# Fitting a helical minibinder to Gp8

The starting design is a 75-residue minibinder that rests its second and third helices against loops of the target, Gp8.

Target sequence: MAKDGKHVIHAGGIFANPQLHREGAAAADTPPGTIGFFDNTTKKFTASADGNEAAILYVANYDYLRCKTVDDIIKAGDWVVAFHPTPGVFFNVPAAAGTYTKGQPLSVANGRVKAVGTDESVRCYVEEDRPYTIATAGDLLRVVIK

Starting binder: HRITREEVERLIDELRRLARRVKKISIDDAYWVYQSIYEIDYVVNRYRPSQEIYDNAARNLRKLIALAERYLAAQ

Folding the sequences together gives this model.
């Protein structure tokens, strides 16, 4: 959701040009920023359930080719253009409700980042300048890929 | 009312003027506005866009204009 001026998914860091992309149809309704993988069988962009489905988890962009916004869900079957999680890139991604501090390690569940739990893979780190509260699950949090 | 290319271009110009004002306050905060302008401008000018594209562009640009205006008013 585009709160606090968050209306882009690529939120800074290394300028991605050339940016490595992957593309495919959405397996289900997909909010922009969703963290997922491209299923080996269906080839569809699939939200990560537990952060362990693939070595590389991609970040869904909003449908900029149709001039849509981060608030516009990508419907199942519609085309997703997703960012490669290049080290040093900042993304705005949906997060579980909670308060996050810069440098906090994050894991993935249900296409969202959350505070890393026991024995979970760290996928990115909080890159907010000040402690940042996600009141509603799915609201966007700025993160950095390490 | 049917959104025209001329209306989209007017909205782009309006947002570009707001972006210059945001930049005088914060170049970092202006970055997202310029990036959004570039993307929309690229789509509406590179290919002959459908009416859906014009409708989406106008809706998107109006949201961005409102966001930029609120930012400037809060300064």
């Amino acid at each position: 959701m585009a709160k606090d001026g968050k209306h882009v998914i690529h939120a800074g860091g290394i300028f991605a040009n050339p940016q490595l992309h992957r593309e495919g149809a959405a397996a289900a309704d997909t909010p922009p920023g969703t963290i997922g993988f491209f299923d080996n069988t269906t080839k569809k962009f699939t939200a990560s359930a537990d952060g362990n489905e693939a070595a590389i988890l991609y970040v869904a962009n909003y449908d900029y080719l149709r001039c849509k916004t981060v608030d516009d869900i990508i419907k199942a079957g519609d085309w997703v253009v997703a960012f490669h999680p290049t080290p040093g890139v900042f993304f705005n991604v949906p997060a579980a409700a909670g308060t996050y501090t810069k440098g906090q390690p994050l894991s993935v569940a249900n296409g969202r980042v959350k505070a890393v739990g026991t024995d979970e893979s760290v996928r990115c780190y909080v890159e907010e300048d000040r402690p940042y509260t996600i009141a509603t699950a799915g609201d966007l949090l700025r993160v950095v890929i390490k | 009312h049917r959104i025209t290319r001329e209306e989209v271009e007017r909205l782009i110009d309006e947002l570009r003027r707001l972006a210059r004002r945001v930049k005088k306050i914060s170049i970092d905060d202006a970055y997202w506005v310029y990036q959004s302008i570039y993307e929309i401008d690229y789509v509406v000018n590179r290919y002959r866009p459908s009416q859906e594209i014009y409708d989406n562009a106008a809706r998107n640009l109006r949201k961005l204009i409102a966001l930029a205006e609120r930012y400037l008013a809060a300064q």

The binder's Ile40, Val43, Asn56 and Ala57 gather around target Cys67, while Asn56 and Asn60 hydrogen-bond to the backbone of that loop. Farther along helix 3, the binder's Leu64 and Leu67 lean on target His7.

Every structure and binding verdict here comes from computation rather than experiment. Each variant is made from, and compared with, the best design so far, called the parent.

## Helix 3 and the Cys67 loop

The mutation p.Ala57Lys replaces a helix 3 methyl group that sits against target Cys67. Does predicted binding get worse or better? Much worse, most likely. No reliable binding pose emerges, which suggests that a long, charged side chain cannot fit where the helix meets the loop.

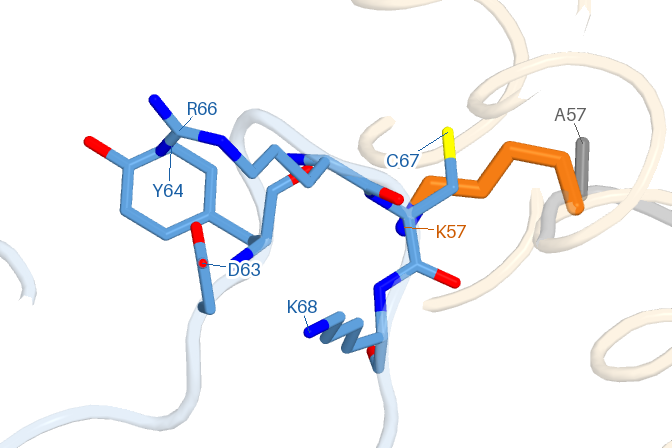
The p.Ala57Lys variant is laid onto the parent's pose, with the old side chain gray, the new one orange, and target residues including Arg66, Cys67 and Lys68 blue. Here and below, any dashes link polar atoms that lie close in one sampled model; the description keeps to bonds found in a majority of the models.

The binder's Glu52 only grazes target Arg66 and Lys68. Is p.Glu52Gln a gain-of-affinity mutation? No, it reduces predicted affinity. Gln52 makes no lasting contact, and the binder's Ile40 slips off target Cys67 as other helix 2 residues meet target Val8, Ala11 and Gly12. Glutamate may help by attracting its positive neighbours, since charges need not touch to interact.

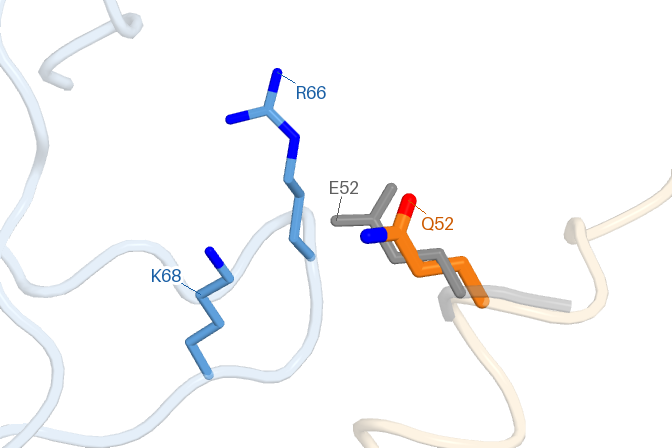
The p.Glu52Gln mutation is shown with target Arg66 and Lys68.

## The target's N-terminal stretch

One variant pairs p.Asp29Lys, at a helix 2 position with no stable contact, with p.Leu67Trp, where leucine rests on target His7. Would you expect the pair to destabilise the complex? No, the complex is predicted to be far more stable, and this variant becomes the parent.

Lys29 forms a salt bridge with target Asp4 and a hydrogen bond to its backbone, while Trp67 lies against target Gly5. The binder's Trp32 also reaches Gly5, and its Asp28 pairs with target Arg142, though close to the negative Asp129. Lysine plausibly suits an acidic neighbour, and glycine leaves backbone open to a broad ring, but neither mutation can be credited alone.

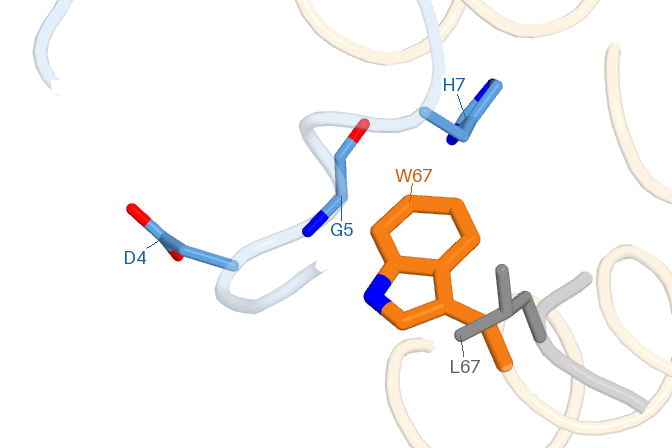
The p.Leu67Trp mutation is shown with target Asp4, Gly5 and His7.

The binder's Val33 hydrogen-bonds through its backbone to target His7. Does p.Val33Ser make modelled binding better or worse? Most likely neither, so valine stays. Ser33 only brushes His7, while binder Trp67 picks up target Asp4, perhaps offsetting the loss.

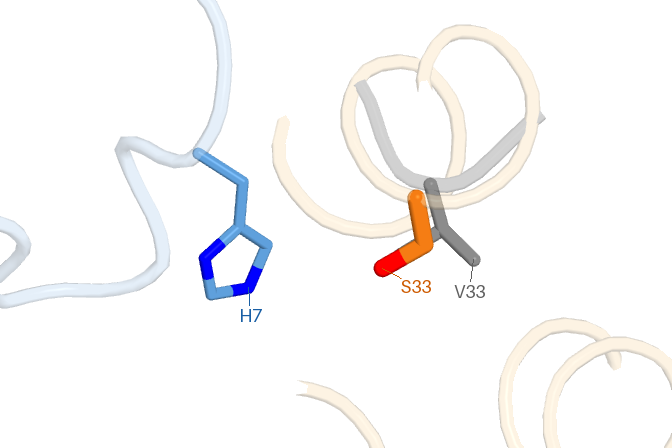
The p.Val33Ser mutation appears beside target His7.

On helix 2, Gln35 touches target Val8 and hydrogen-bonds to the backbone of His10. Does p.Gln35His raise affinity? No, predicted affinity is about the same, and the parent stands. His35 keeps both interactions and adds packing against His10, while binder Glu39 meets target Tyr64. Histidine seems to do much the same job as glutamine.

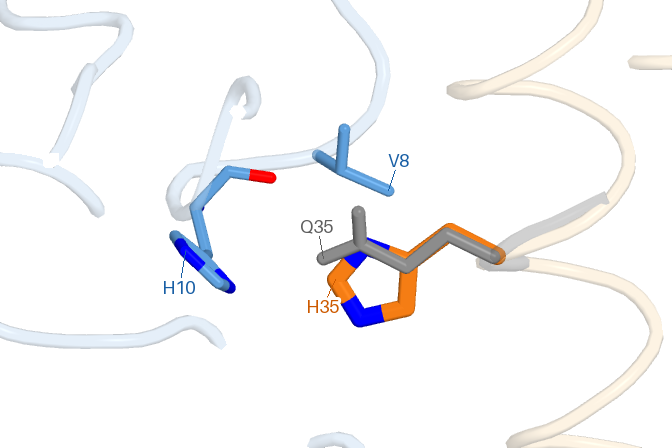
The p.Gln35His mutation is shown with target Val8 and His10.

## Charged residues on the target

The binder's Lys63 forms a salt bridge with target Asp71. Should p.Lys63Glu destabilise the complex? No, computed stability hardly moves, and lysine stays. Glu63 now puts one negative charge near another, so the contacts do not explain the tolerance. Water may screen the pair.

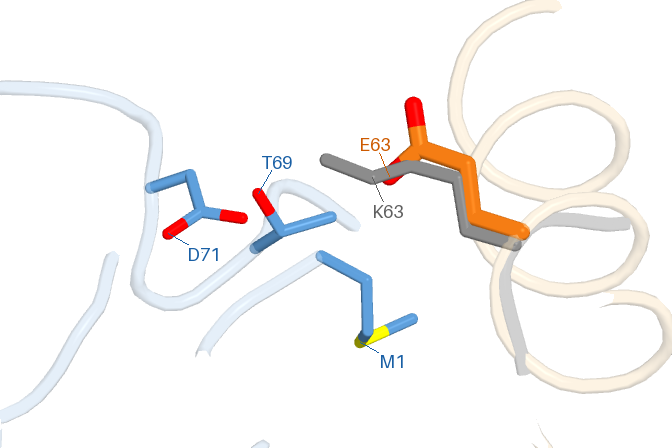
The p.Lys63Glu mutation is shown with target Met1, Thr69 and Asp71.

The binder's Asp28 bridges to target Arg142 and lies near target Asp129. Is binding predicted to be worse or better with p.Asp28Glu? Probably neither, and the parent is kept. Glu28 has the same attraction and the same repulsion, so its extra length apparently leaves the balance intact.

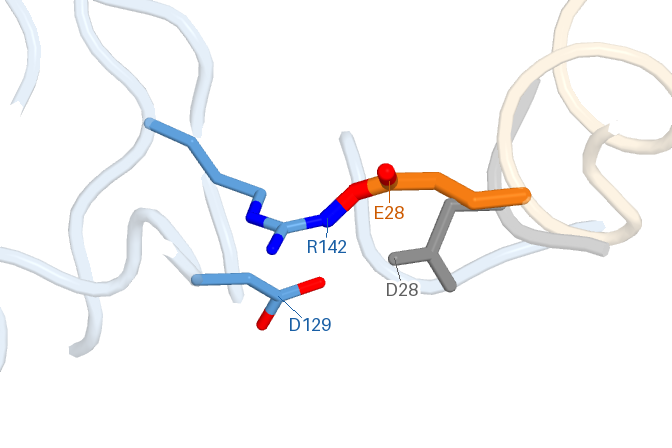
The p.Asp28Glu mutation appears with target Asp129 and Arg142.

On helix 3, Ile53 leans against target Arg66. Is p.Ile53Thr a gain in affinity? No, expected affinity is essentially unchanged, and isoleucine stays. Thr53 touches both Arg66 and Cys67 of the target. Threonine branches as isoleucine does, which may preserve enough of the shape.

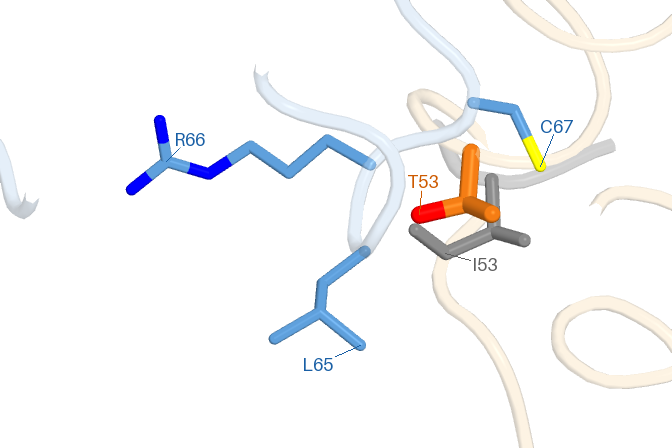
The p.Ile53Thr mutation is shown with target Leu65, Arg66 and Cys67.

## The middle of helix 2

The mutation p.Gln35Glu puts a charge where glutamine meets target Val8 and the His10 backbone. Would you expect a less stable complex? No, predicted stability stays about level, and the parent stands. Glu35 still touches Val8 and hydrogen-bonds to His10, apparently trading one polar contact for a comparable one.

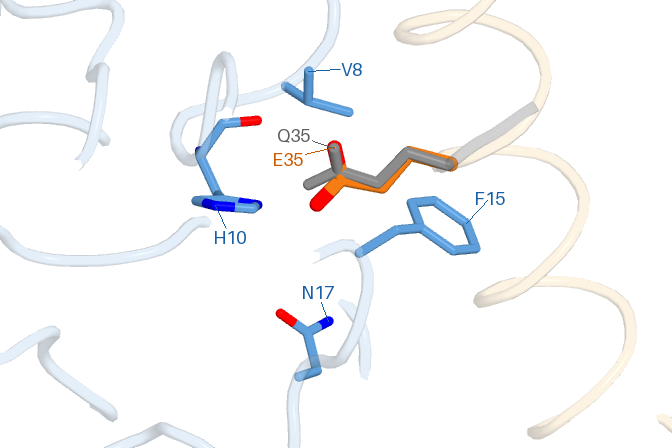
The p.Gln35Glu mutation is shown with target Val8, His10, Phe15 and Asn17.

The binder's Glu39 hydrogen-bonds to target Tyr62. Does predicted binding get worse or better with p.Glu39Leu? Better, most likely, and this variant becomes the parent. Leu39 gives up the hydrogen bond and settles against target Tyr64. Covering an aromatic ring with a nonpolar side chain may be worth more than a bond that draws a charged group partly out of water.

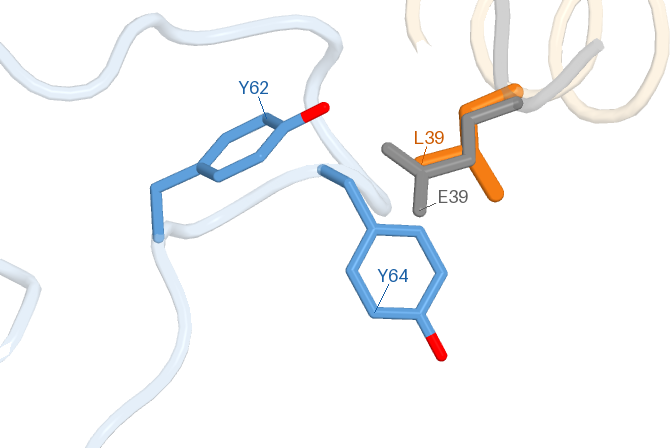
The p.Glu39Leu mutation appears with target Tyr62 and Tyr64.

The binder's Leu39 now rests on target Tyr64, and its Ile40 on target Cys67. Do p.Leu39Met and p.Ile40Phe together increase affinity? No, they lower predicted affinity. Both new residues keep those partners, but the binder loses the Asn60 bond to target Lys68, the Lys63 salt bridge, and a Trp67 contact with target His7. New contacts with target His7 and Met1 appear elsewhere. Bulky phenylalanine might shift the helices, though flexible methionine could also be responsible.

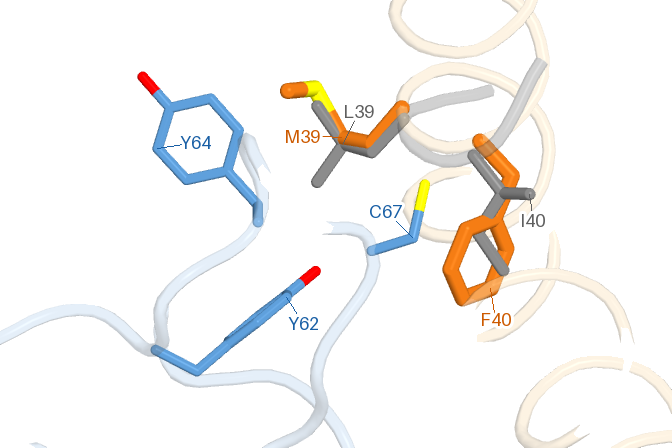
The p.Leu39Met and p.Ile40Phe mutations are shown with target Tyr62, Tyr64 and Cys67.

## Along the face of helix 3

The binder's Asn56 hydrogen-bonds to the backbone of target Arg66, and both it and Ala57 touch target Cys67. Would p.Asn56Ile with p.Ala57Gly destabilise the complex? Yes, the predicted destabilisation is severe. The binder finds no convincing placement. Isoleucine's side chain cannot hydrogen-bond, and glycine removes a methyl group while tending to loosen helices, so either or both could be at fault.

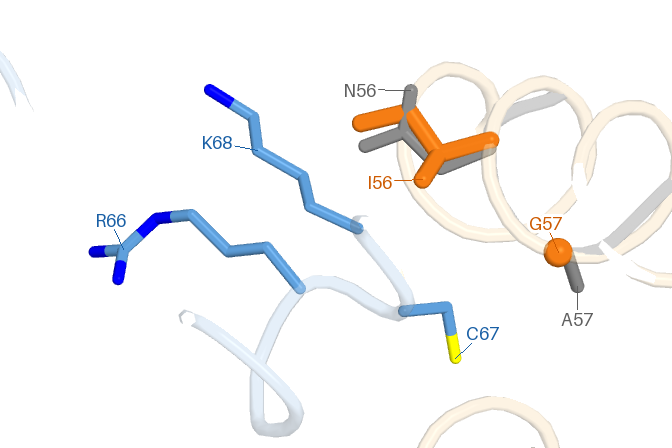
The variant with p.Asn56Ile and p.Ala57Gly is laid onto the parent's pose beside target Arg66, Cys67 and Lys68.

The binder's Asn60 bonds to the backbone of target Cys67 and Lys68 and touches Thr69, while its Leu64 meets target His7. Is modelled binding better or worse with p.Asn60Leu and p.Leu64Pro? Far worse, most likely. Leu60 touches Cys67 and Thr69 without the hydrogen bonds, Pro64 still meets His7, and binder Ile40 leaves Cys67. Lost backbone bonds and a helix distorted by proline are both plausible causes.

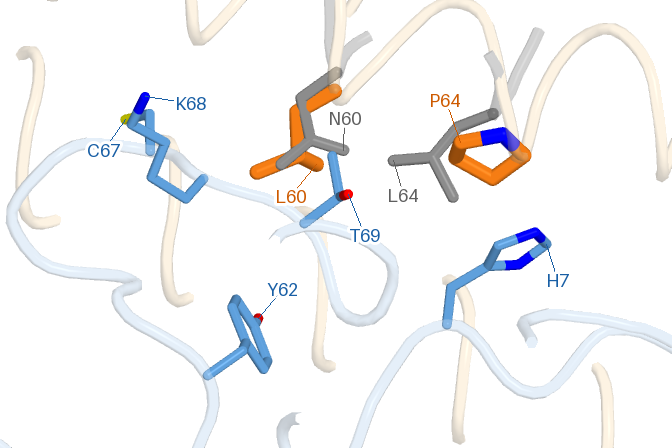
The p.Asn60Leu and p.Leu64Pro mutations are shown with target His7, Tyr62, Cys67, Lys68 and Thr69.

The mutation p.Ala57Pro changes only the binder's alanine against target Cys67. Does it improve affinity? No, predicted affinity falls sharply. Pro57 has no consistent target contact, and the binder's Ile40 and Lys63 lose their partners too. Proline lacks the backbone NH that a helix relies on, so it probably deforms this face.

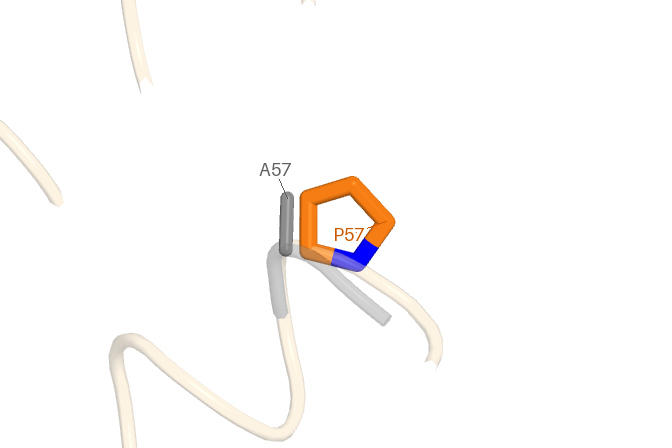
The p.Ala57Pro mutation is shown with the parent laid onto the new pose and no target residue near enough to draw.

## Helix 2 and the loop beyond it

The mutation p.Gln35Phe places an aromatic ring where glutamine contacts target Val8 and the His10 backbone. Would you expect it to destabilise the complex? No, modelled stability is much the same, and glutamine stays. Phe35 lies against Val8 and His10 without a hydrogen bond, and binder Ile40 loses target Cys67. The added packing may compensate, or the bond may matter little.

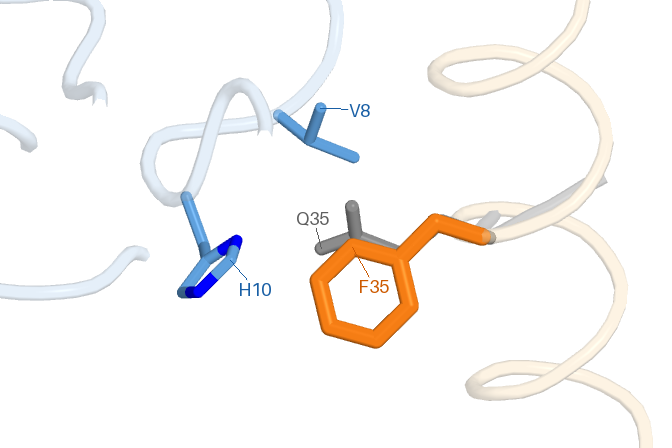
The p.Gln35Phe mutation appears with target Val8 and His10.

In the binder's loop, Tyr47 touches target Leu65. Does p.Tyr47Phe make predicted binding worse or better? Most likely neither, so tyrosine stays. Phe47 keeps no regular contact with the target, suggesting that this one contributes little.

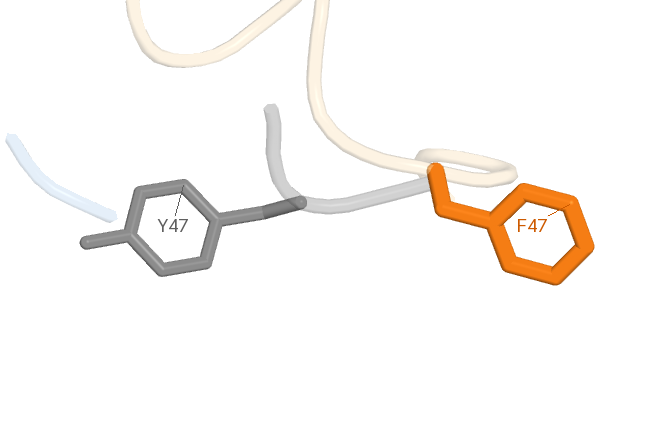
The p.Tyr47Phe mutation is shown with the parent laid onto the new pose and no target residue within drawing range.

## What Gp8 asks of a binder

The best design carries p.Asp29Lys, p.Glu39Leu and p.Leu67Trp. It has a confidently modelled interface and is predicted to bind far better than the starting design.

Final binder: HRITREEVERLIDELRRLARRVKKISIDKAYWVYQSIYLIDYVVNRYRPSQEIYDNAARNLRKLIAWAERYLAAQ

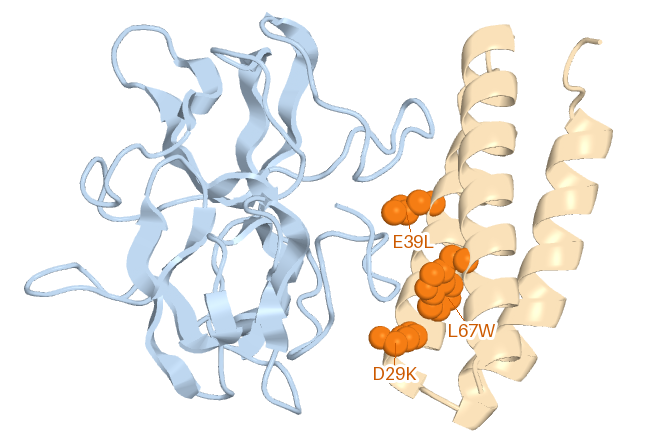
The final complex has the target in pale blue and the binder in pale orange, with side chains that differ from the start as orange spheres.

The predictions favor a close fit around target Cys67, with a small, helix-friendly alanine at binder position 57, aliphatic residues at 40 and 43, and asparagines at 56 and 60 to bond with the loop's backbone. The case for Ala57 is the most direct, since Ile40 and the asparagines change only in pairs of mutations and Val43 is untested.

Beyond that loop, they favor leucine at binder position 39 against target Tyr64, and the combination of a positive Lys29 by target Asp4 with an aromatic Trp67 over target Gly5 and His7. Binder position 52 fares better as glutamate than as glutamine, while positions 28, 33, 35, 47, 53 and 63 accept the replacements tried without clear gain or loss.

The predictions disfavor lysine or proline at binder position 57, methionine at 39 combined with phenylalanine at 40, and variants that trade a backbone-binding asparagine for a nonpolar residue while adding glycine or proline to helix 3.